# Editing an antibody Fv against an excisionase-family protein

The target was an excisionase-family DNA binding domain-containing protein from Actinomycetes.

Target sequence: MSGQPRLVSSSELARELGVTRQTVARWVRRGVITPVTVTAGGQARFDMEQAKRELREHTQRDGASD

Starting Fv, numbered sequentially along each chain: VH: QVQLVQSGAEVKKPGASVKVSCKASGYTFTNFVIHWVRQAPGQGLEWMGYIDADDGETNYHQNFKDRVTMTRDTSISTAYMELSRLRSDDTAVYYCARSKLFLRIFVEMEPWGQGTTVTVSS VL: DIVMSQSPSSLSASVGDRVTITCKSSQSLYAKILDVNDLAWYQQKPGKSPKLLIYWASYLQSGVPDRFSGSGSGTDFTLTISSLQPEDFATYYCQQSYNGVTFGQGTKLEIK

The two are predicted to dock like this:
């Protein structure tokens, strides 16, 4: 457990969660999850632990959907 | 204000069927699943299955699979559980309970209906 | 089915006591996809429906007093009431939802 976050791509995040890249993109557009950074080429990067925390918070709200 | 209100108590003879209703209010019915759980007198809680209120997909516990049918009517936000070929050991309080299913994980069962007493006696 | 074993089956305590109830599952309840354990705790009073206290092992349900807490991971879980109140005398159930749904047998908490 280093102090450095492990950043993953949208594709890596989608694979880990068993969803599509489109679902990850939709979550970003809706503010369900937040990229840590965006590369010069416009590619989102995520902290896996932060993304999972944000998804847990999303499921805790009434009326939340995929 | 989120609430599940169940139909009234039933007395049945062995071999009959019972259908219990569970009317939801105060939330978007189709965003959640409805579980059915029963409790025999002096006993613990026994899960029977759930129905997804959106598409009507069901998941039954193996012990009930051949006797239980769960349905819903989205126009009146109501779930139903029907148990057939009743036996005396089906005497119990039957509860409905809401939960959220997200990424194959259930969040929690909240709220619960008030329960429906079903008595099966000859 | 995943077997859920609660202990003790019953317990007597006084107002103000610290109470712990344990729950063991026959399989790990850890769900990697969201890093949660699929374990909940319920309170049930006679003639009433169950009330959710704790979900995902340690998350306190809205409206539940903070004297209730949950801990544990994998197969071993604990519900703690830090200072028992008169309204806490009830039966407590753990519940897994990792694979199907199974409840523990319950723990009856009685006034001493």
């Amino acid at each position: 457990m280093s102090g450095q976050p492990r950043l993953v791509s949208s594709s890596e995040l989608a694979r880990e969660l068993g969803v599509t890249r489109q679902t990850v993109a939709r979550w970003v557009r809706r503010g369900v999850i937040t990229p840590v950074t965006v590369t010069a080429g416009g590619q989102a990067r995520f902290d896996m632990e932060q993304a999972k925390r944000e998804l847990r918070e999303h499921t805790q709200r009434d009326g939340a959907s995929d | 204000q989120v609430q599940l209100v169940q139909s009234g108590a039933e007395v049945k003879k062995p071999g009959a069927s019972v259908k219990v209703s569970c009317k939801a209010s105060g939330y978007t019915f189709t965003n959640f699943v409805i579980h059915w759980v029963r409790q025999a007198p002096g006993q613990g809680l026994e899960w029977m299955g759930y129905i997804d209120a959106d598409d009507g997909e069901t998941n039954y516990h193996q012990n009930f699979k051949d006797r239980v049918t769960m349905t819903r009517d989205t126009s009146i936000s109501t779930a139903y559980m029907e148990l057939s070929r009743l036996r005396s050991d089906d005497t119990a309080v039957y509860y409905c309970a809401r939960s959220k299913l997200f990424l194959r994980i259930f969040v929690e069962m909240e709220p619960w209906g008030q329960g429906t007493t079903v008595t099966v006696s000859s | 089915d995943i077997v859920m074993s609660q202990s003790p089956s019953s317990l007597s305590a006084s107002v103000g006591d610290r109470v712990t109830i344990t729950c063991k599952s026959s399989q790990s309840l850890y769900a990697k996809i969201l890093d949660v354990n699929d374990l909940a705790w319920y309170q049930q009073k006679p003639g009433k429906s169950p009330k959710l206290l704790i979900y995902w092992a340690s998350y306190l349900q809205s409206g539940v007093p903070d004297r209730f807490s949950g801990s544990g991971s994998g197969t071993d879980f604990t519900l703690t009431i830090s200072s028992l109140q008169p309204e806490d005398f009830a039966t407590y159930y753990c519940q897994q939802s990792y694979n199907g749904v199974t409840f523990g047998q319950g723990t009856k908490l009685e006034i001493k």

All structures and binding outcomes here were computed, not measured.

## Mutant 1

In heavy Phe32Asn + light Tyr59Asn, the original phenylalanine had grazed target Gly63, and the tyrosine target Arg56 and Gln60. Relative to the starting baseline, the pair was predicted to be detrimental to binding. No reliable pose emerged; the rings may have mattered more than their faint contacts suggested.

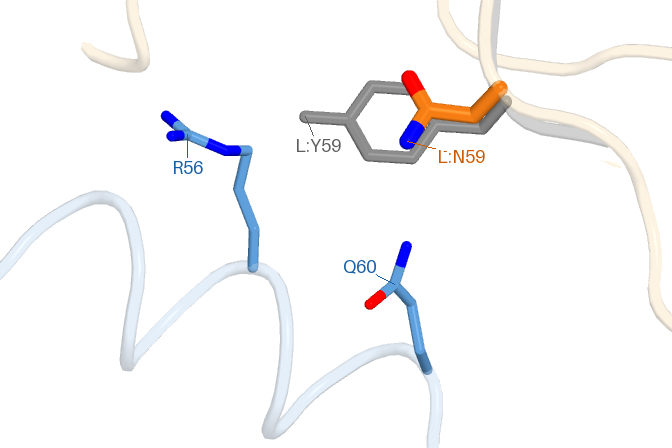
Light Tyr59Asn overlaid on the baseline pose near target Arg56 and Gln60, with the old side chain gray, the new orange and target residues blue. Only one of the repeated predictions is pictured each time, with dashes for its possible hydrogen bonds; the discussion ignores those that don't recur across predictions.

## Mutant 2

Heavy Arg98Glu + heavy Leu103Tyr replaced an arginine without stable target contact and a leucine resting on target Trp27. This mutant was modelled as a weaker binder than the baseline. Its placement was uncertain; tyrosine may have crowded the tryptophan, or the charge reversal unsettled CDR-H3.

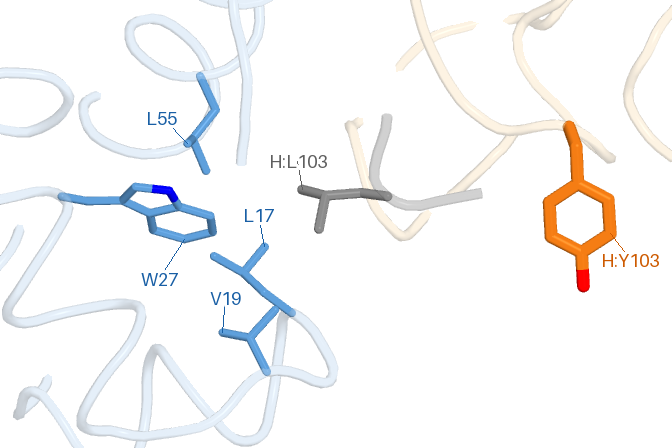
Heavy Leu103Tyr overlaid on the baseline pose near target Leu17, Val19, Trp27 and Leu55.

## Mutant 3

Before heavy Phe32Tyr + heavy Asp55Asn + light Lys32Arg, the phenylalanine brushed target Gly63, the aspartate had no lasting contact, and the lysine made a backbone hydrogen bond with target Lys52. With these edits applied, predicted binding was enhanced, and all three entered the baseline.

Heavy Tyr32 hydrogen-bonded to target Asp62 and the Gly63 backbone, while heavy Asn55 stayed unengaged. Light Arg32 kept the backbone bond and formed a salt bridge with target Glu16, though it lay near the like-charged target Lys52. Either the added hydroxyl or arginine's longer reach could have helped.

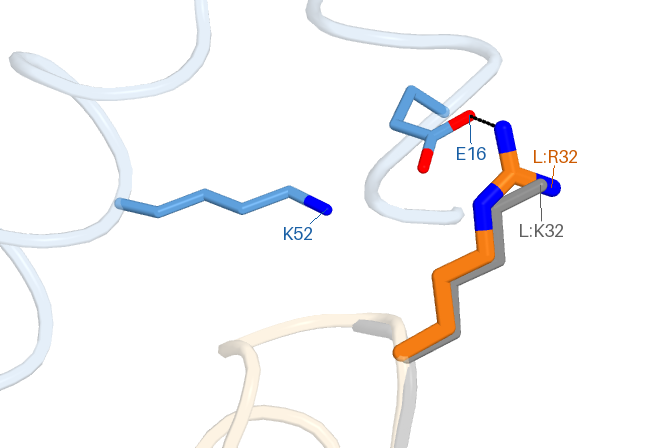
Light Lys32Arg with target Glu16 and Lys52.

## Mutant 4

Heavy Val107Thr + light Asp35Asn + light Ser58Thr altered a valine packed against target Thr59, an aspartate salt-bridged to target Lys52 but near the like-charged Glu49, and a noncontacting serine. When they were introduced, computed binding declined.

Neither threonine held a target contact, and light Asn35 hydrogen-bonded to target Glu49 and Lys52. The lost packing and salt bridge perhaps outweighed the relief of repulsion.

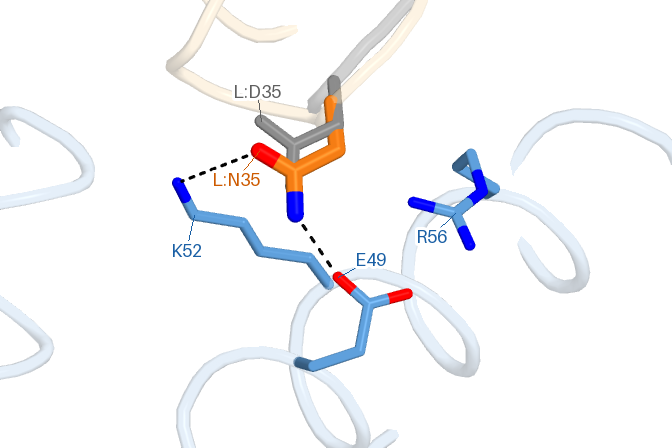
Light Asp35Asn with target Glu49, Lys52 and Arg56.

## Mutant 5

Heavy Phe102Glu + heavy Val107Thr replaced a ring lying against target Trp27, Leu55, His58 and Thr59, and the valine beside that same threonine. Modelling suggested that the binder lost much of its affinity. No dependable pose remained, plausibly because burying a charge against a largely hydrophobic patch is costly, though neither edit was tested alone.

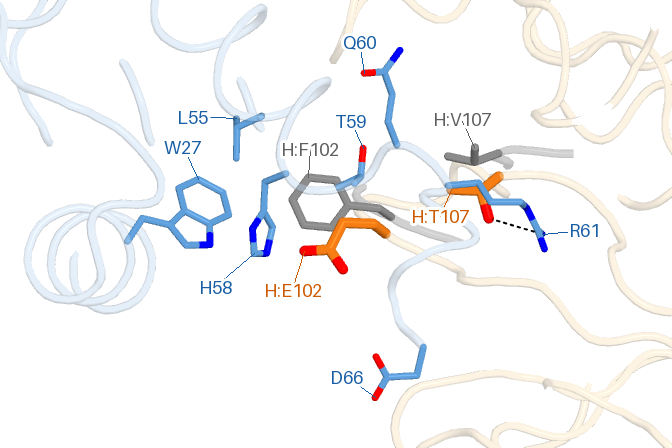
Heavy Phe102Glu + heavy Val107Thr with target residues including Trp27, Leu55, His58 and Thr59.

## Mutant 6

In light Ile33Leu + light Leu34Met, the isoleucine had touched target Leu17, while the original leucine had packed against target Leu55 and Arg56, with a backbone hydrogen bond to the latter. The pair was expected to weaken the complex greatly. The mutant could not be placed confidently. Since both edits preserved hydrophobicity, side-chain shape probably mattered here.

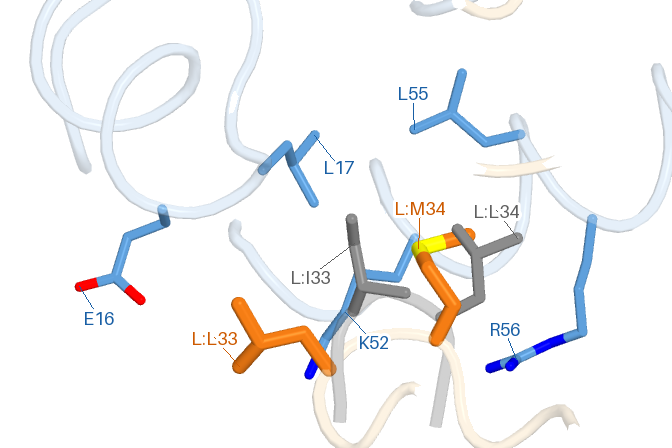
Light Ile33Leu + light Leu34Met with target residues including Leu17, Leu55 and Arg56.

## Mutant 7

Heavy Phe102Arg + light Tyr59Phe changed the ring on the target's Trp27 patch and the tyrosine skimming target Arg56 and Gln60. Relative to the baseline, they were predicted to be highly detrimental. The pose was unresolved. A positive charge may have suited the patch no better than a negative one, although the missing hydroxyl could also have contributed.

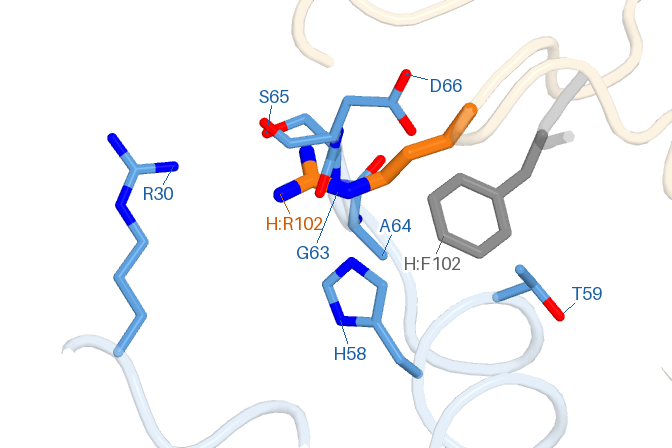
Heavy Phe102Arg overlaid on the baseline pose near target residues including Arg30, His58, Thr59 and Asp66.

## Mutant 8

Heavy Asn31Ser + light Trp56Glu replaced an asparagine hydrogen-bonded to the target Gly63 backbone and a tryptophan lying against target Arg56 and Gln60. Carrying both, the Fv was modelled as a far weaker binder. New contacts could not be assigned. Glutamate presumably could not replace the indole's broad surface, and serine may have been too short to keep the bond.

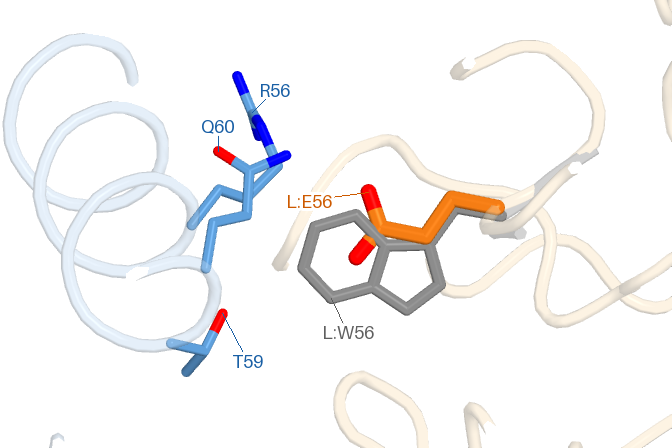
Light Trp56Glu overlaid on the baseline pose near target Arg56, Thr59 and Gln60.

## Mutant 9

Heavy Asp54Gly + light Val101Ile changed CDR-H2 and CDR-L3 residues with no persistent target contact. With both applied, computed binding was enhanced, and the mutant became the baseline. Neither new residue engaged the target, so contacts did not explain the gain.

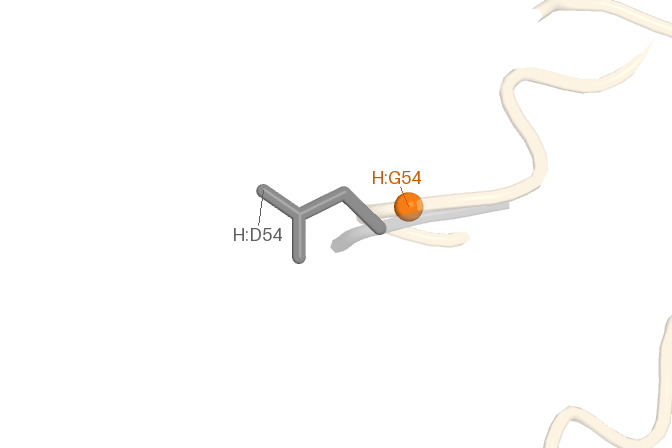
Heavy Asp54Gly, with no target residue near enough to draw.

## Mutant 10

Heavy Val107Thr + light Asp35Asn revisited the valine on target Thr59 and the aspartate paired with target Lys52. When they entered the updated design, predicted binding declined, so the baseline stood.

Heavy Thr107 only grazed target Thr59. Light Asn35 hydrogen-bonded to target Glu49 and Lys52 and packed against the latter. Light Tyr59 gained a hydrogen bond to target Arg56, but light Leu34 lost its packing there, and target Gln60 lost its bond to light Tyr55 and packing with light Trp56. These losses probably outweighed the new bonds.

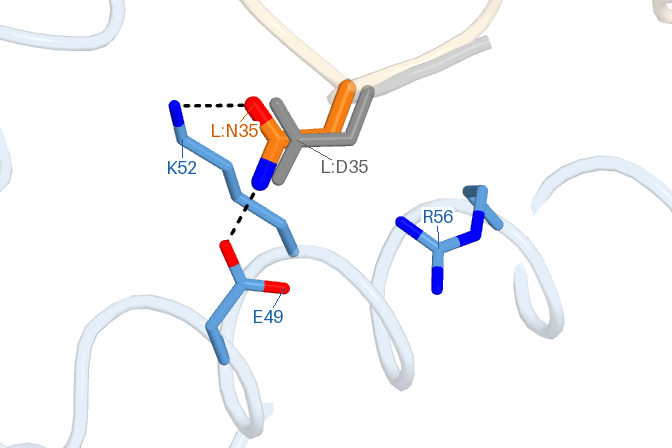
Light Asp35Asn beside target Glu49, Lys52 and Arg56.

## Mutant 11

Light Arg32Tyr + light Leu34Pro replaced the arginine bridging to target Glu16 and the leucine against target Leu55 and Arg56; both also made backbone hydrogen bonds. Modelling suggested a large loss of affinity. No trustworthy pose resulted. Tyrosine cannot form a salt bridge, and proline, rigid and lacking an amide hydrogen, may have distorted CDR-L1.

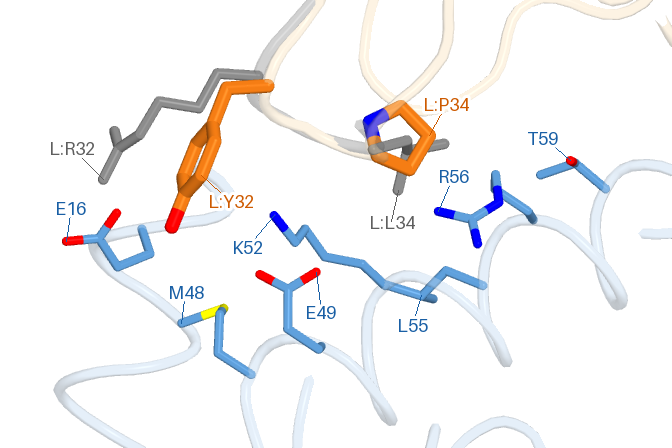
Light Arg32Tyr + light Leu34Pro with target residues including Glu16, Lys52, Leu55 and Arg56.

## Mutant 12

Before heavy Phe102Lys + light Tyr59Arg, the phenylalanine covered the target's Trp27 patch and now also Asp66, while the tyrosine brushed target Arg56 and Gln60. The edits were expected to weaken the complex severely. Its geometry was uncertain; lost aromatic packing and repulsion from target Arg56 were both plausible causes.

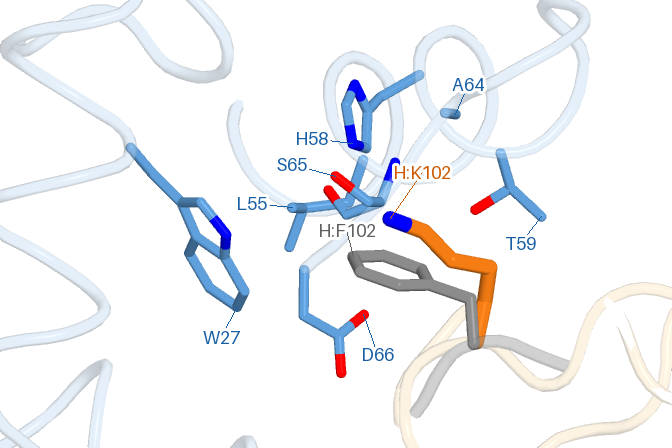
Heavy Phe102Lys overlaid on the baseline pose near target residues including Trp27, Leu55, His58 and Thr59.

## Mutant 13

Heavy Arg104Gly + heavy Glu110Asp altered an arginine hydrogen-bonded to the target Leu17 backbone and a glutamate without regular contact. Against the baseline, the pair was predicted to be detrimental. Neither replacement held the target, so the lost bond or a looser CDR-H3 may have been responsible.

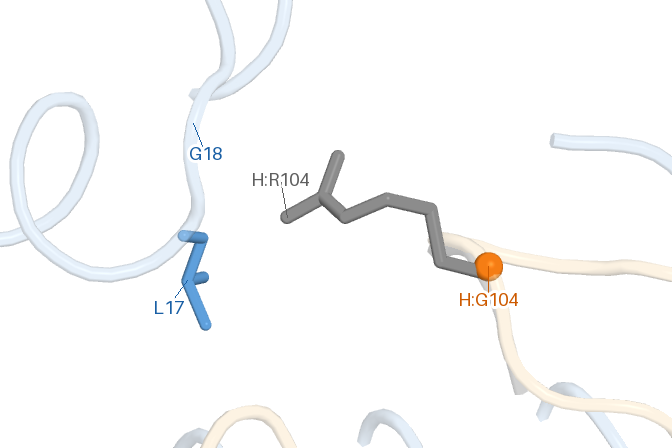
Heavy Arg104Gly with target Leu17 and Gly18.

## Mutant 14

Heavy Glu108Gly + light Tyr98Asn changed CDR-H3 and CDR-L3 residues lacking stable target contacts. Carrying them, the Fv was modelled as a stronger binder and became the baseline.

Both positions remained unengaged, but light Tyr59 settled against target Gln60 and heavy Val107 lost its packing with target Thr59. The loops may have shifted, though the contacts offered no clear explanation.

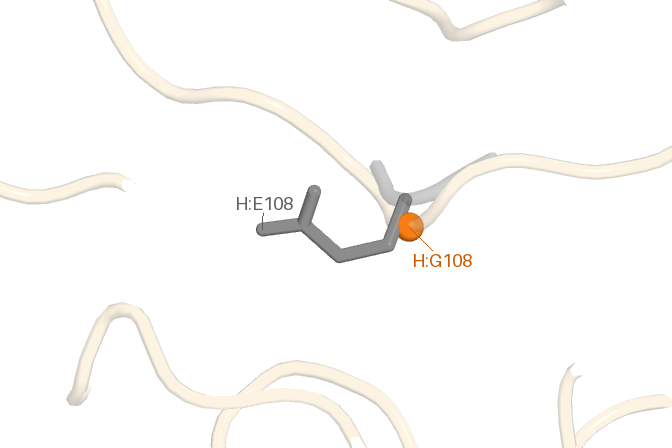
Heavy Glu108Gly, with no target residue within drawing range.

## Mutant 15

Heavy Phe102His + light Tyr59Asn replaced the ring on the target's Trp27 patch and the tyrosine now against target Gln60. With these applied, predicted binding was sharply reduced. No convincing pose was found. Histidine, though aromatic, may have been too small and polar, and asparagine may have forfeited the tyrosine's packing.

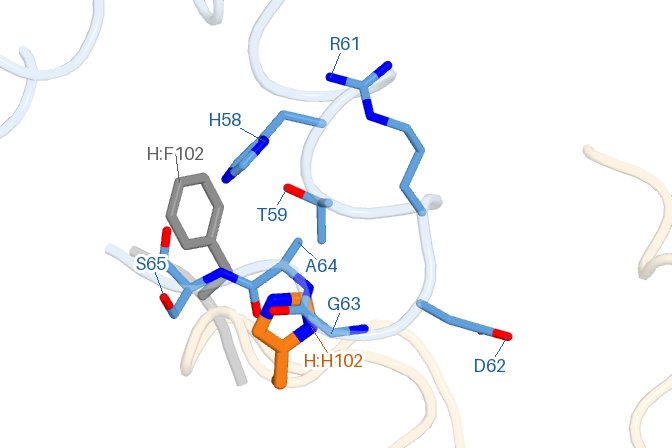
Heavy Phe102His overlaid on the baseline pose near target residues including His58 and Thr59.

## Mutant 16

Heavy Val107Thr + light Asp35Asn returned, with the valine now only skimming target Thr59 and the aspartate still salt-bridged to target Lys52. When they were introduced into this baseline, computed binding improved, and both were kept.

Heavy Thr107 grazed target Thr59, and light Asn35 hydrogen-bonded to target Glu49. Only heavy Glu108Gly + light Tyr98Asn distinguished this design from mutant 10. With the valine's packing already gone, threonine perhaps cost little, while a neutral amide could suit the nearby target glutamate.

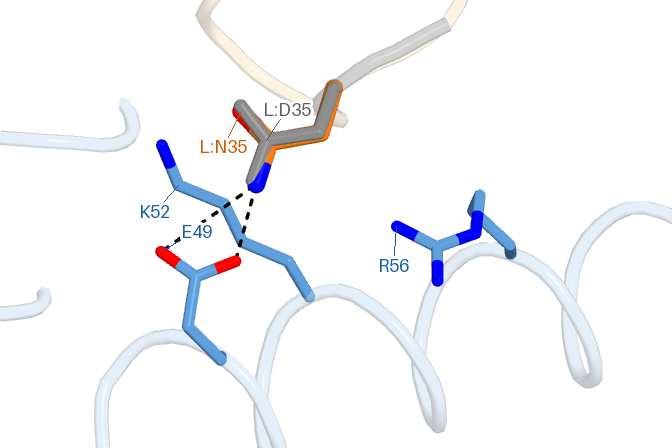
Light Asp35Asn near target Glu49, Lys52 and Arg56.

## The final design

Mutant 16 was the overall best, with a confidently modelled interface and far better predicted binding than the start. It carried heavy Phe32Tyr + Asp54Gly + Asp55Asn + Val107Thr + Glu108Gly and light Lys32Arg + Asp35Asn + Tyr98Asn + Val101Ile.

Final sequence: VH: QVQLVQSGAEVKKPGASVKVSCKASGYTFTNYVIHWVRQAPGQGLEWMGYIDAGNGETNYHQNFKDRVTMTRDTSISTAYMELSRLRSDDTAVYYCARSKLFLRIFTGMEPWGQGTTVTVSS VL: DIVMSQSPSSLSASVGDRVTITCKSSQSLYARILNVNDLAWYQQKPGKSPKLLIYWASYLQSGVPDRFSGSGSGTDFTLTISSLQPEDFATYYCQQSNNGITFGQGTKLEIK

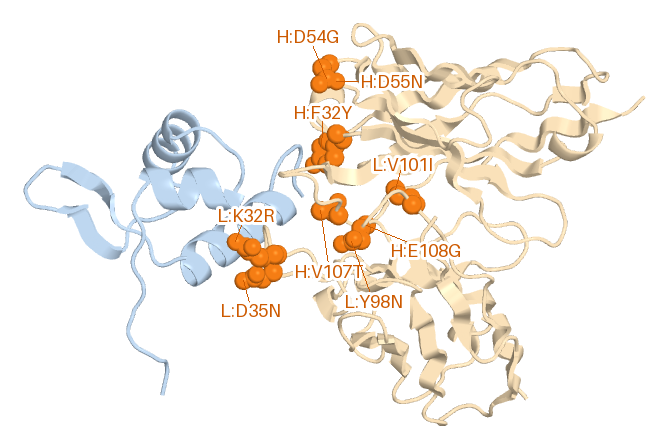
The final complex, with the target pale blue, the binder pale orange and side chains differing from the start as orange spheres.

## What this target wants

The predictions favored hydrophobic side chains of particular shapes: heavy Phe102 against target Trp27, Leu55, His58 and Thr59, heavy Leu103 against target Trp27, and light Ile33, Leu34 and Val36 against target Leu17, Leu55 and Arg56, respectively. Aromatic light Tyr55, Trp56 and Tyr59 supplied packing and hydrogen bonds around target Arg56 and Gln60. The favored polar partners were light Arg32 for target Glu16 and, in the final background only, light Asn35 for target Glu49.

Because edits always came in groups, individual effects remained inferences. The predictions disfavored designs with charged or polar residues at heavy 102, tyrosine at heavy 103, glycine at heavy 104, glutamate at light 56, or replacements at light 33, 34 or 59. They favored some edits away from the target, including acid-to-glycine changes at heavy 54 and 108, and supported retesting a rejected pair once its surroundings had changed.